# Design review: an antibody Fv against a Nitrospirota DUF2203 domain-containing protein

Target sequence: MAKSDNDTPDRIFTLAEANELLPQLNQRFAAVRRAKTVIASTKEEVSKASAQAASGGGSPVGALYIRALHEISGSLQAVHELGVVIKDVDLGLCDFPYKLEGRVVYLCWKFGEDEIRWWHETSCGYKDRHPLDESSR

Starting Fv: VH: EVQLVQSGAEVKKPGASVKVSCKASGYFVKYFVTHWVRQAPGQGLEWIGGIRPHYDEIVYRRKFQGRVTMTADTSTSTVYMELSSLRSEDTAVYYCARIRKQYPSAVWGQGTLVTVSS VL: DVQVTQSPSSLSASVGDRVTITCRSSQSLVHSKGKNRLSWYLHKPGKAPQLLIYEASTRASGVPDRFSGSGSGTDFTLTISSLQPEDFATYYCMQYYSTKLTFGQGTKVEIK

Co-folded model of the target and the binder:
């Protein structure tokens, strides 16, 4: 079946545009990782406090937990608003719609990589990624 | 947060033109499609067209082709819809909206009443 | 152009009733990744349209769970499981499969 206009992504990036976003993406995923650590370290105490909530008890740990949830949600929303496709939150794996030889593919970046060097077909993922060559730069 | 704010109500005579503005905040308007939709009294929602400024992508509903022009000023994060040769049937509330496909969501402006009367 | 047609054009129901609205598309709305490009909107006079359901069956953020969507391909349904007084409104299906969006003609829901 031939592709229709509805398969066009909201935003198509150039390599330069995608690389320009990496400082923000690093900041956002670092924030997500820190927030997940807070959630993991407070999970038990929040469960105890929640069981006691009907008796009128509050918990300072509960406030930290809620703030961490909001940090994750807000950070992921900010990434989505850039038109970036998040493939894995824990790994910080992001795809950028990119036009290659008349078709849309994904530029592929993982949190911690200093520039975008890889691409893959939209039907594939990280393990099938190909290096960007000199002529496509 | 993501928000669309439209220009105020307009009263026009038949044959005139109207230009409605839609100012975006919280995102880069140039990379996303801004749609225009209207509702005339007693009628349903009617799509007019859409513009994706950075890619010079503009699509109009055939009914409005030749009477509608959509433009953008990305430096002010503002999209415009101009409808010419106005008729009384063009009396409607006009909305701008960002409607996304990949992460489906919709953000709508508050609406702009355009009244066309003699 | 892709057309969508709603049924009924209007209905009257009591608070607590189950309400069903259907939408039929002139062509399949399934894109290459299996998602149905159909949304449901609620619209009240003087307010902007409010997204209820997208991808045929996914509730938008903040939408009560009494609203549900179903269907695939060409036939879609919006269900309100227990109608509330604030649900008086006109409901629209909208296809976003094409770059040219199309709304159904609307279904006015009146509460007795």
């Amino acid at each position: 079946m031939a592709k229709s206009d509805n398969d066009t992504p909201d935003r198509i990036f150039t390599l330069a545009e995608a690389n320009e976003l990496l400082p923000q993406l690093n900041q956002r995923f670092a924030a997500v990782r820190r927030a997940k650590t807070v959630i993991a370290s407070t999970k038990e105490e929040v469960s105890k406090a929640s069981a006691q909530a009907a008796s009128g008890g509050g918990s300072p740990v509960g406030a930290l937990y809620i703030r961490a949830l909001h940090e994750i949600s807000g950070s992921l929303q900010a990434v989505h608003e850039l038109g970036v496709v998040i493939k894995d939150v824990d790994l910080g794996l992001c795809d950028f719609p990119y036009k290659l030889e008349g078709r849309v593919v994904y530029l592929c970046w993982k949190f911690g990589e200093d520039e975008i060097r890889w691409w893959h077909e939209t039907s594939c993922g990280y393990k099938d990624r190909h290096p960007l060559d000199e002529s496509s730069r | 947060e993501v928000q669309l704010v439209q220009s105020g109500a307009e009263v026009k005579k038949p044959g005139a033109s109207v230009k409605v503005s839609c100012k975006a905040s919280g995102y880069f308007v140039k990379y996303f499609v801004t749609h225009w939709v209207r509702q005339a009294p007693g009628q349903g929602l009617e799509w007019i067209g859409g513009i994706r400024p950075h890619y010079d992508e503009i699509v109009y509903r055939r009914k409005f082709q030749g009477r509608v022009t959509m433009t953008a000023d990305t430096s002010t994060s503002t999209v415009y819809m101009e409808l010419s040769s106005l008729r009384s049937e063009d009396t409607a509330v006009y909305y701008c909206a960002r409607i996304r496909k990949q992460y489906p969501s919709a953000v709508w402006g508050q609406g702009t009443l355009v009244t066309v009367s003699s | 152009d892709v057309q969508v047609t709603q049924s009924p054009s209007s209905l009257s129901a009591s608070v607590g009733d189950r309400v069903t609205i259907t939408c039929r598309s002139s062509q399949s709305l399934v894109h290459s990744k299996g998602k149905n490009r159909l949304s449901w909107y609620l619209h009240k006079p003087g307010k902007a349209p409010q997204l209820l359901i997208y991808e045929a069956s996914t509730r938008a953020s903040g939408v009560p769970d009494r609203f549900s969507g179903s269907g695939s391909g060409t036939d879609f349904t919006l269900t309100i499981s227990s109608l509330q007084p604030e649900d008086f409104a006109t409901y629209y299906c909208m296809q976003y499969y094409s770059t040219k969006l199309t709304f159904g003609q609307g279904t006015k829901v009146e509460i007795k």

The site on this DUF2203 protein centred on its N-terminal loop, D5 to I12, and a patch around helix residues H80 and E81 and strand residue V85. The starting heavy chain spanned both regions, while the light chain mainly met target D5 to D7.

All structures and binding effects described here were computed, not measured. Numbering is sequential along each chain and follows no antibody scheme. Each mutant was made from the best design so far, the incumbent, and compared with it.

## 1. Heavy-chain Y to F at position 103

Compared with the starting design, this CDR-H3 mutant showed essentially no change in predicted affinity and was not kept. Tyrosine had rested against target H80 and V85 and hydrogen-bonded to the backbone of target I86. Phenylalanine preserved the packing without that bond, suggesting that the hydroxyl was dispensable.

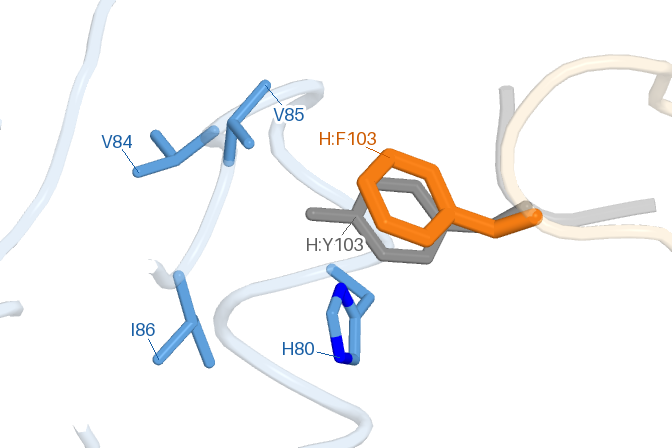
Heavy-chain Y (gray) to F (orange) at position 103, with target H80, V84, V85 and I86 in blue. In every panel, a dashed line is a polar contact in that particular model; only those that persist from model to model count as bonds in the text.

## 2. Light-chain S to G at position 32

The prediction for this CDR-L1 substitution was unchanged binding, and serine stayed. Its hydrogen bond to target D7 disappeared in the mutant, where glycine made no stable contact. Light-chain K33 and T99 also let go of target Y106 and D5, respectively, while light-chain H31 settled against target D7, perhaps compensating.

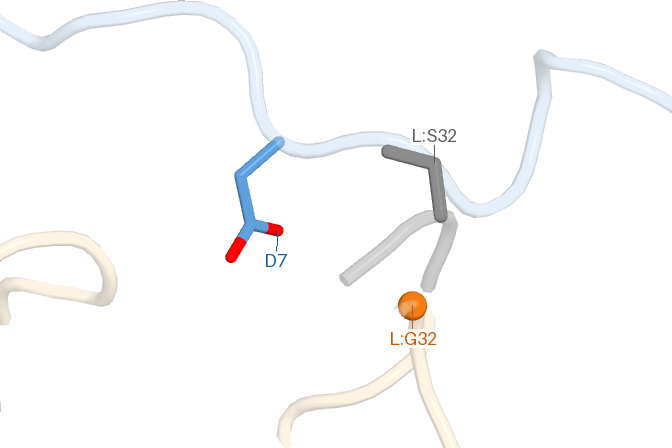
Light-chain S to G at position 32, beside target D7.

## 3. Heavy-chain K to H at position 101

This CDR-H3 substitution improved predicted binding, and the mutant became the incumbent. Lysine had contacted target D10 through a backbone hydrogen bond, whereas histidine packed against target N6. A compact ring may have suited this loop better than a long, flexible side chain. The light chain also rearranged its packing along target D5 to D7 and lost hydrogen bonds to target D7 and Y106.

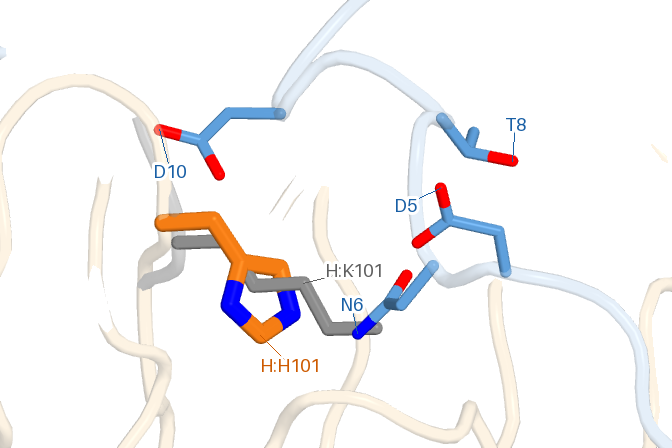
Heavy-chain K to H at position 101, with target D5, N6, T8 and D10.

## 4. Heavy-chain Y to I at position 31

This CDR-H1 mutant was, by prediction, probably a worse binder and was set aside. In the incumbent, tyrosine lay against target R11 and E17 and hydrogen-bonded to the latter. Isoleucine reached only R11, suggesting that tyrosine's length and hydroxyl were useful here. Heavy-chain contacts with target P9, D10 and E81 were also lost elsewhere.

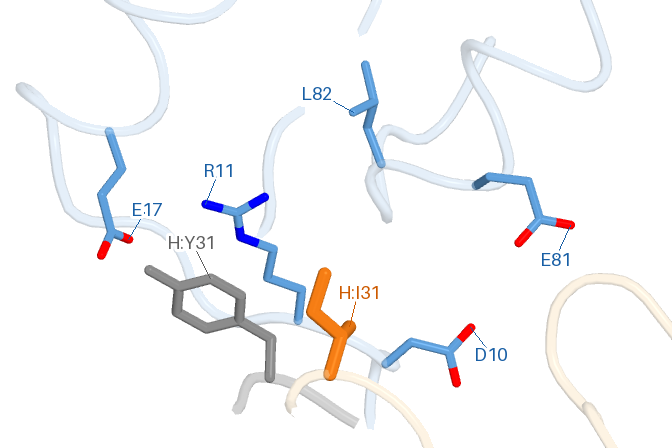
Heavy-chain Y to I at position 31, with target D10, R11, E17, E81 and L82.

## 5. Heavy-chain H to Q at position 101

With glutamine here, the Fv was expected to bind less tightly, so histidine remained. Packing against target N6 gave way to a hydrogen bond with it, and neighbouring heavy-chain R100 and Q102 no longer pressed against target D10. Since histidine had also outranked lysine, its ring may have helped seat this stretch of CDR-H3.

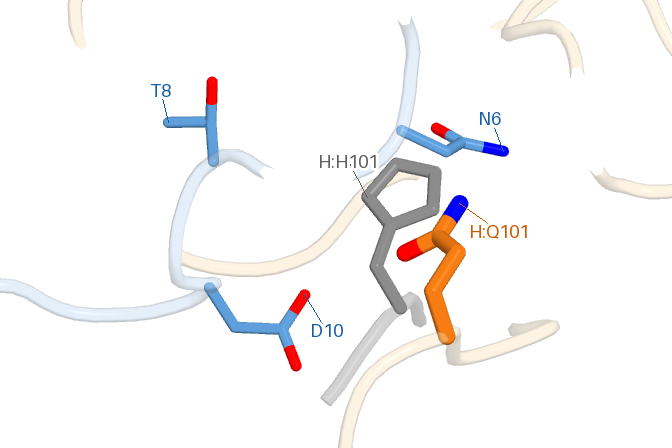
Heavy-chain H to Q at position 101, with target N6, T8 and D10.

## 6. Heavy-chain Y to N at position 103

Relative to the incumbent, the asparagine mutant showed a large loss of predicted affinity and was dropped. Tyrosine had packed against target H80, but the mutant could not be placed reliably on the target, leaving its contacts unknown. A short polar amide was plausibly a poor replacement for a broad ring.

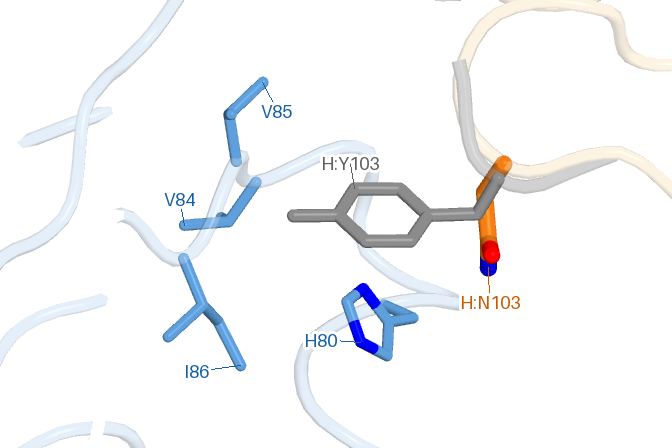
Heavy-chain Y to N at position 103, with target H80, V84, V85 and I86.

## 7. Heavy-chain Y to L at position 103

For leucine, the computed call was sharply weaker binding, and tyrosine stayed. Again, no dependable model of the complex emerged to show what became of the contact with target H80. Given that phenylalanine had been tolerated, the position appeared to favor a flat aromatic surface over hydrophobicity alone.

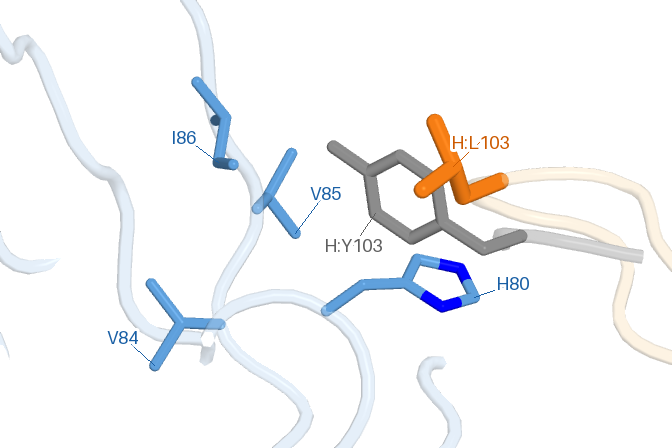
Heavy-chain Y to L at position 103, with target H80, V84, V85 and I86.

## 8. Heavy-chain R to K at position 100

This CDR-H3 substitution weakened predicted binding and was not kept. Arginine had formed salt bridges with target D10 and E81, packed against D10 and hydrogen-bonded to the backbone of target H80. Lysine retained the packing and the backbone bond but neither salt bridge. Positive charge alone seemed insufficient, perhaps because arginine's broad guanidinium group can engage several partners at once.

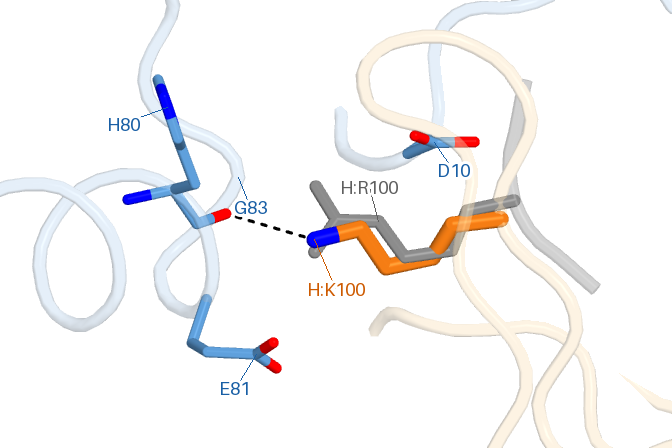
Heavy-chain R to K at position 100, with target D10, H80, E81 and G83.

## 9. Heavy-chain R to M at position 52

Modelling marked this CDR-H2 mutant as a probable weaker binder, and the incumbent stood. Arginine had hydrogen-bonded to the target backbone at P9 and D10. Methionine, whose side chain cannot donate such bonds, only grazed D10.

The Fv shifted, gaining contacts that included target G83 and Y106 but losing others, among them the salt bridge from heavy-chain R100 to target E81. The replaced arginine had probably helped hold the target loop in position.

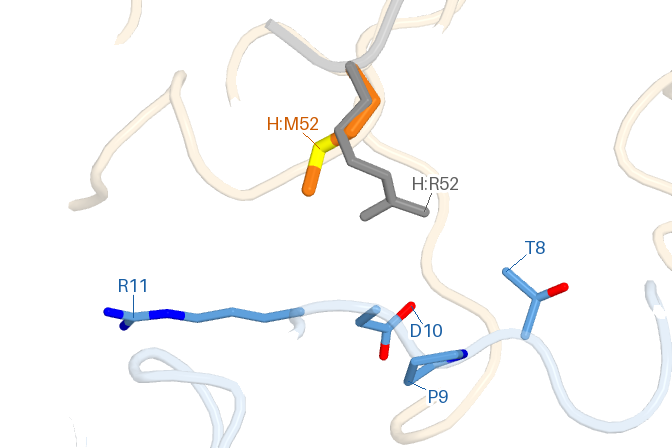
Heavy-chain R to M at position 52, with target T8, P9, D10 and R11.

## 10. Heavy-chain F to N at position 32

With this CDR-H1 substitution, the Fv was expected to bind less tightly, so phenylalanine was retained. Its ring had lain against target D10, whereas asparagine scarcely reached D10 or R11. Other losses included the salt bridge between heavy-chain R100 and target D10. New contacts, including a salt bridge from heavy-chain E57 to target K99, apparently did not make up for the looser fit around D10.

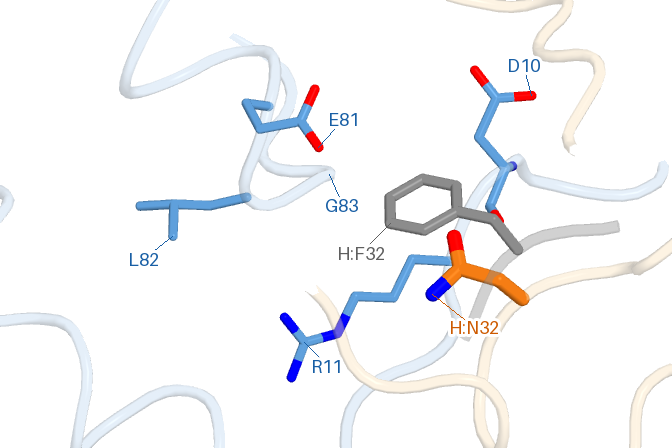
Heavy-chain F to N at position 32, with target D10, R11, E81, L82 and G83.

## 11. Heavy-chain R to T at position 100

Against the incumbent, the threonine mutant lost predicted affinity and was set aside. Threonine still packed against target D10 but, being short and neutral, reproduced neither arginine's salt bridges nor its bond to the backbone of target H80. Heavy-chain H101 also came away from target N6. Packing alone did not appear to satisfy this position.

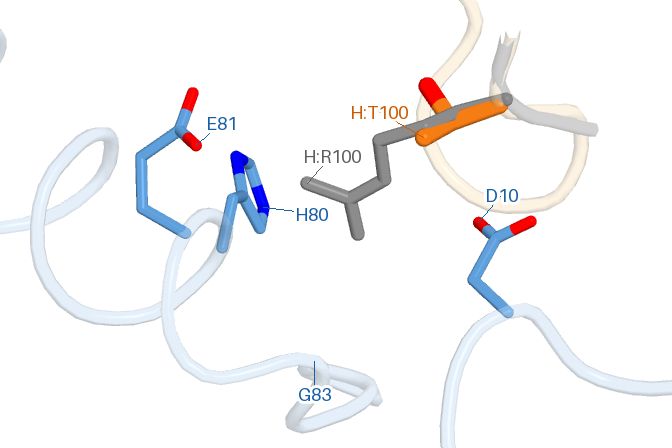
Heavy-chain R to T at position 100, with target D10, H80, E81 and G83.

## 12. Heavy-chain R to G at position 100

Glycine weakened modelled binding, and arginine stayed. Removing the side chain erased its polar interactions and left only a glancing contact with target D10. Heavy-chain F32 and Y103 picked up contacts with target G83 and D10, respectively, while heavy-chain Y55 lost its bond to the target I12 backbone. Lysine, threonine and glycine all lacked arginine's salt bridges, a likely common cause of their results.

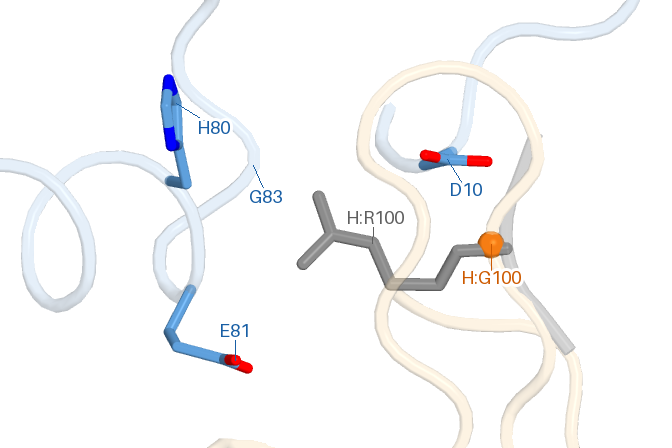
Heavy-chain R to G at position 100, with target D10, H80, E81 and G83.

## 13. Heavy-chain Y to I at position 55

This CDR-H2 substitution greatly improved predicted binding and was carried forward. Tyrosine had packed against target I12 and hydrogen-bonded to its backbone, and isoleucine kept only the packing. The Fv moved, allowing heavy-chain H54 to make both kinds of contact with I12 and bringing heavy-chain F32 against target G83.

The smaller, branched side chain may have permitted a better overall fit, although the contacts did not explain the size of the gain. It came even as heavy-chain R100 lost its salt bridge to target E81 and heavy-chain H101 left target N6, so neither contact appeared essential.

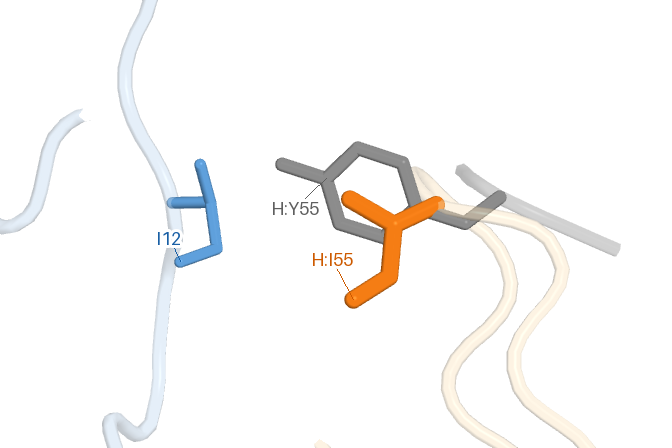
Heavy-chain Y to I at position 55, beside target I12.

## 14. Heavy-chain H to S at position 54

This CDR-H2 mutant was computed to be a likely better binder and became the incumbent. Histidine had rested against target R11 and I12 and bonded to the I12 backbone, while serine merely brushed I12. Those local losses did not explain the improvement.

Elsewhere, heavy-chain Q102 gained packing against target T8 and the backbone of heavy-chain Y103 bonded to target D10, although light-chain H31 lost a bond to target D7. Less bulk in CDR-H2 may have let CDR-H3 settle more closely.

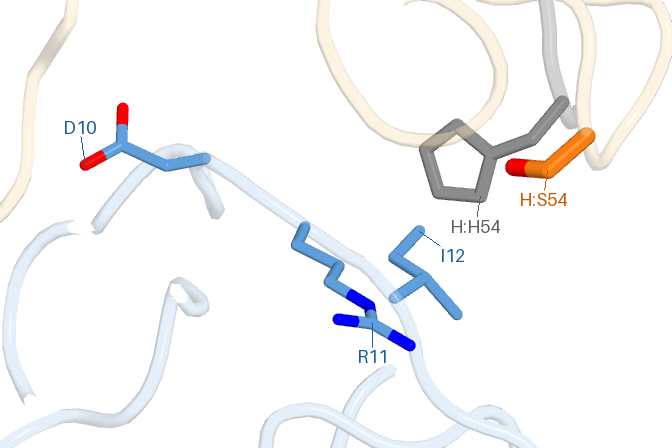
Heavy-chain H to S at position 54, with target D10, R11 and I12.

## 15. Heavy-chain Y to Q at position 103

With glutamine here, the Fv was expected to bind less tightly, and the mutant was not kept. Glutamine preserved tyrosine's backbone bond to target D10 and its packing against target H80, even adding a hydrogen bond to H80. However, heavy-chain Q102 and light-chain Y97 both lost contacts with target T8. The aromatic ring may therefore have supported the surrounding interface as well.

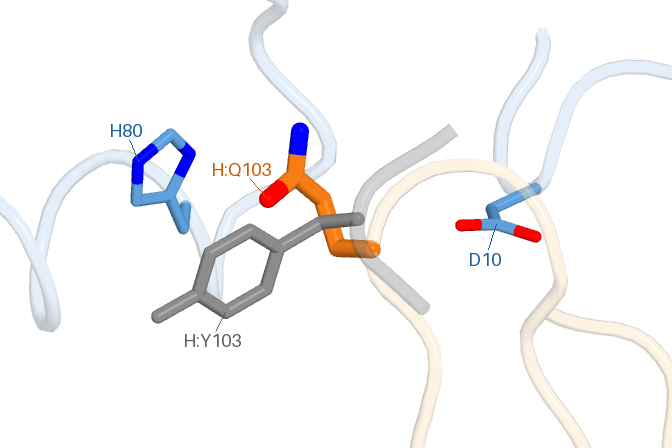
Heavy-chain Y to Q at position 103, with target D10 and H80.

## The final design

Mutant 14 was the best overall, with far better predicted binding than the start. It carried three heavy-chain substitutions: K to H at position 101, Y to I at position 55 and H to S at position 54.

Final Fv: VH: EVQLVQSGAEVKKPGASVKVSCKASGYFVKYFVTHWVRQAPGQGLEWIGGIRPSIDEIVYRRKFQGRVTMTADTSTSTVYMELSSLRSEDTAVYYCARIRHQYPSAVWGQGTLVTVSS VL: DVQVTQSPSSLSASVGDRVTITCRSSQSLVHSKGKNRLSWYLHKPGKAPQLLIYEASTRASGVPDRFSGSGSGTDFTLTISSLQPEDFATYYCMQYYSTKLTFGQGTKVEIK

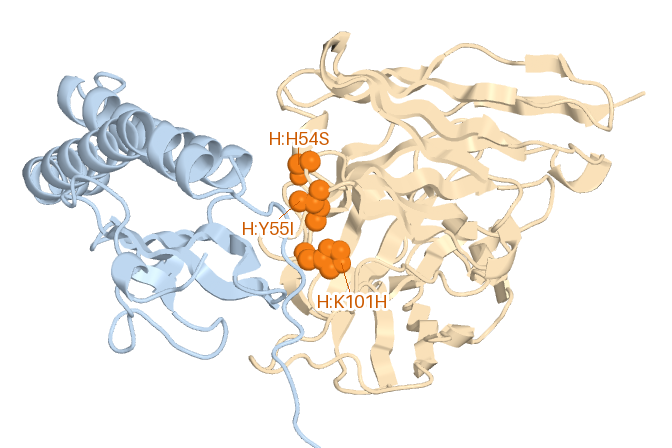
The final complex, with the target in pale blue, the Fv in pale orange and side chains that differ from the start as orange spheres.

## What this target wanted from a binder

The predictions favored a heavy chain gathered around target D10. That meant arginine at position 100 to pair with its charge and reach the target H80 backbone, arginine at 52 to bond to the loop backbone, and phenylalanine at 32 for packing. In the final model, the backbone of heavy-chain residues 101 to 103 also hydrogen-bonded to D10.

Around this core, the favored heavy-chain residues were an aromatic at 103 against target H80, tyrosine at 31 spanning target R11 and E17, and histidine at 101. Near target I12, smaller heavy-chain residues fared better, with serine at 54 and isoleucine at 55, though serine was tested only alongside isoleucine. Light-chain position 32 tolerated glycine in the starting design. Heavy-chain R98 and Q102 and light-chain K33, R37 and Y97 contacted the target in the final model but were never varied.

The predictions argued against replacing either tested arginine, even with lysine at heavy-chain 100, and against giving up the rings at heavy-chain 31, 32, 101 and 103. They also discouraged trading a ring for an extra hydrogen bond, since glutamine made that trade at both 101 and 103 and lowered predicted affinity each time.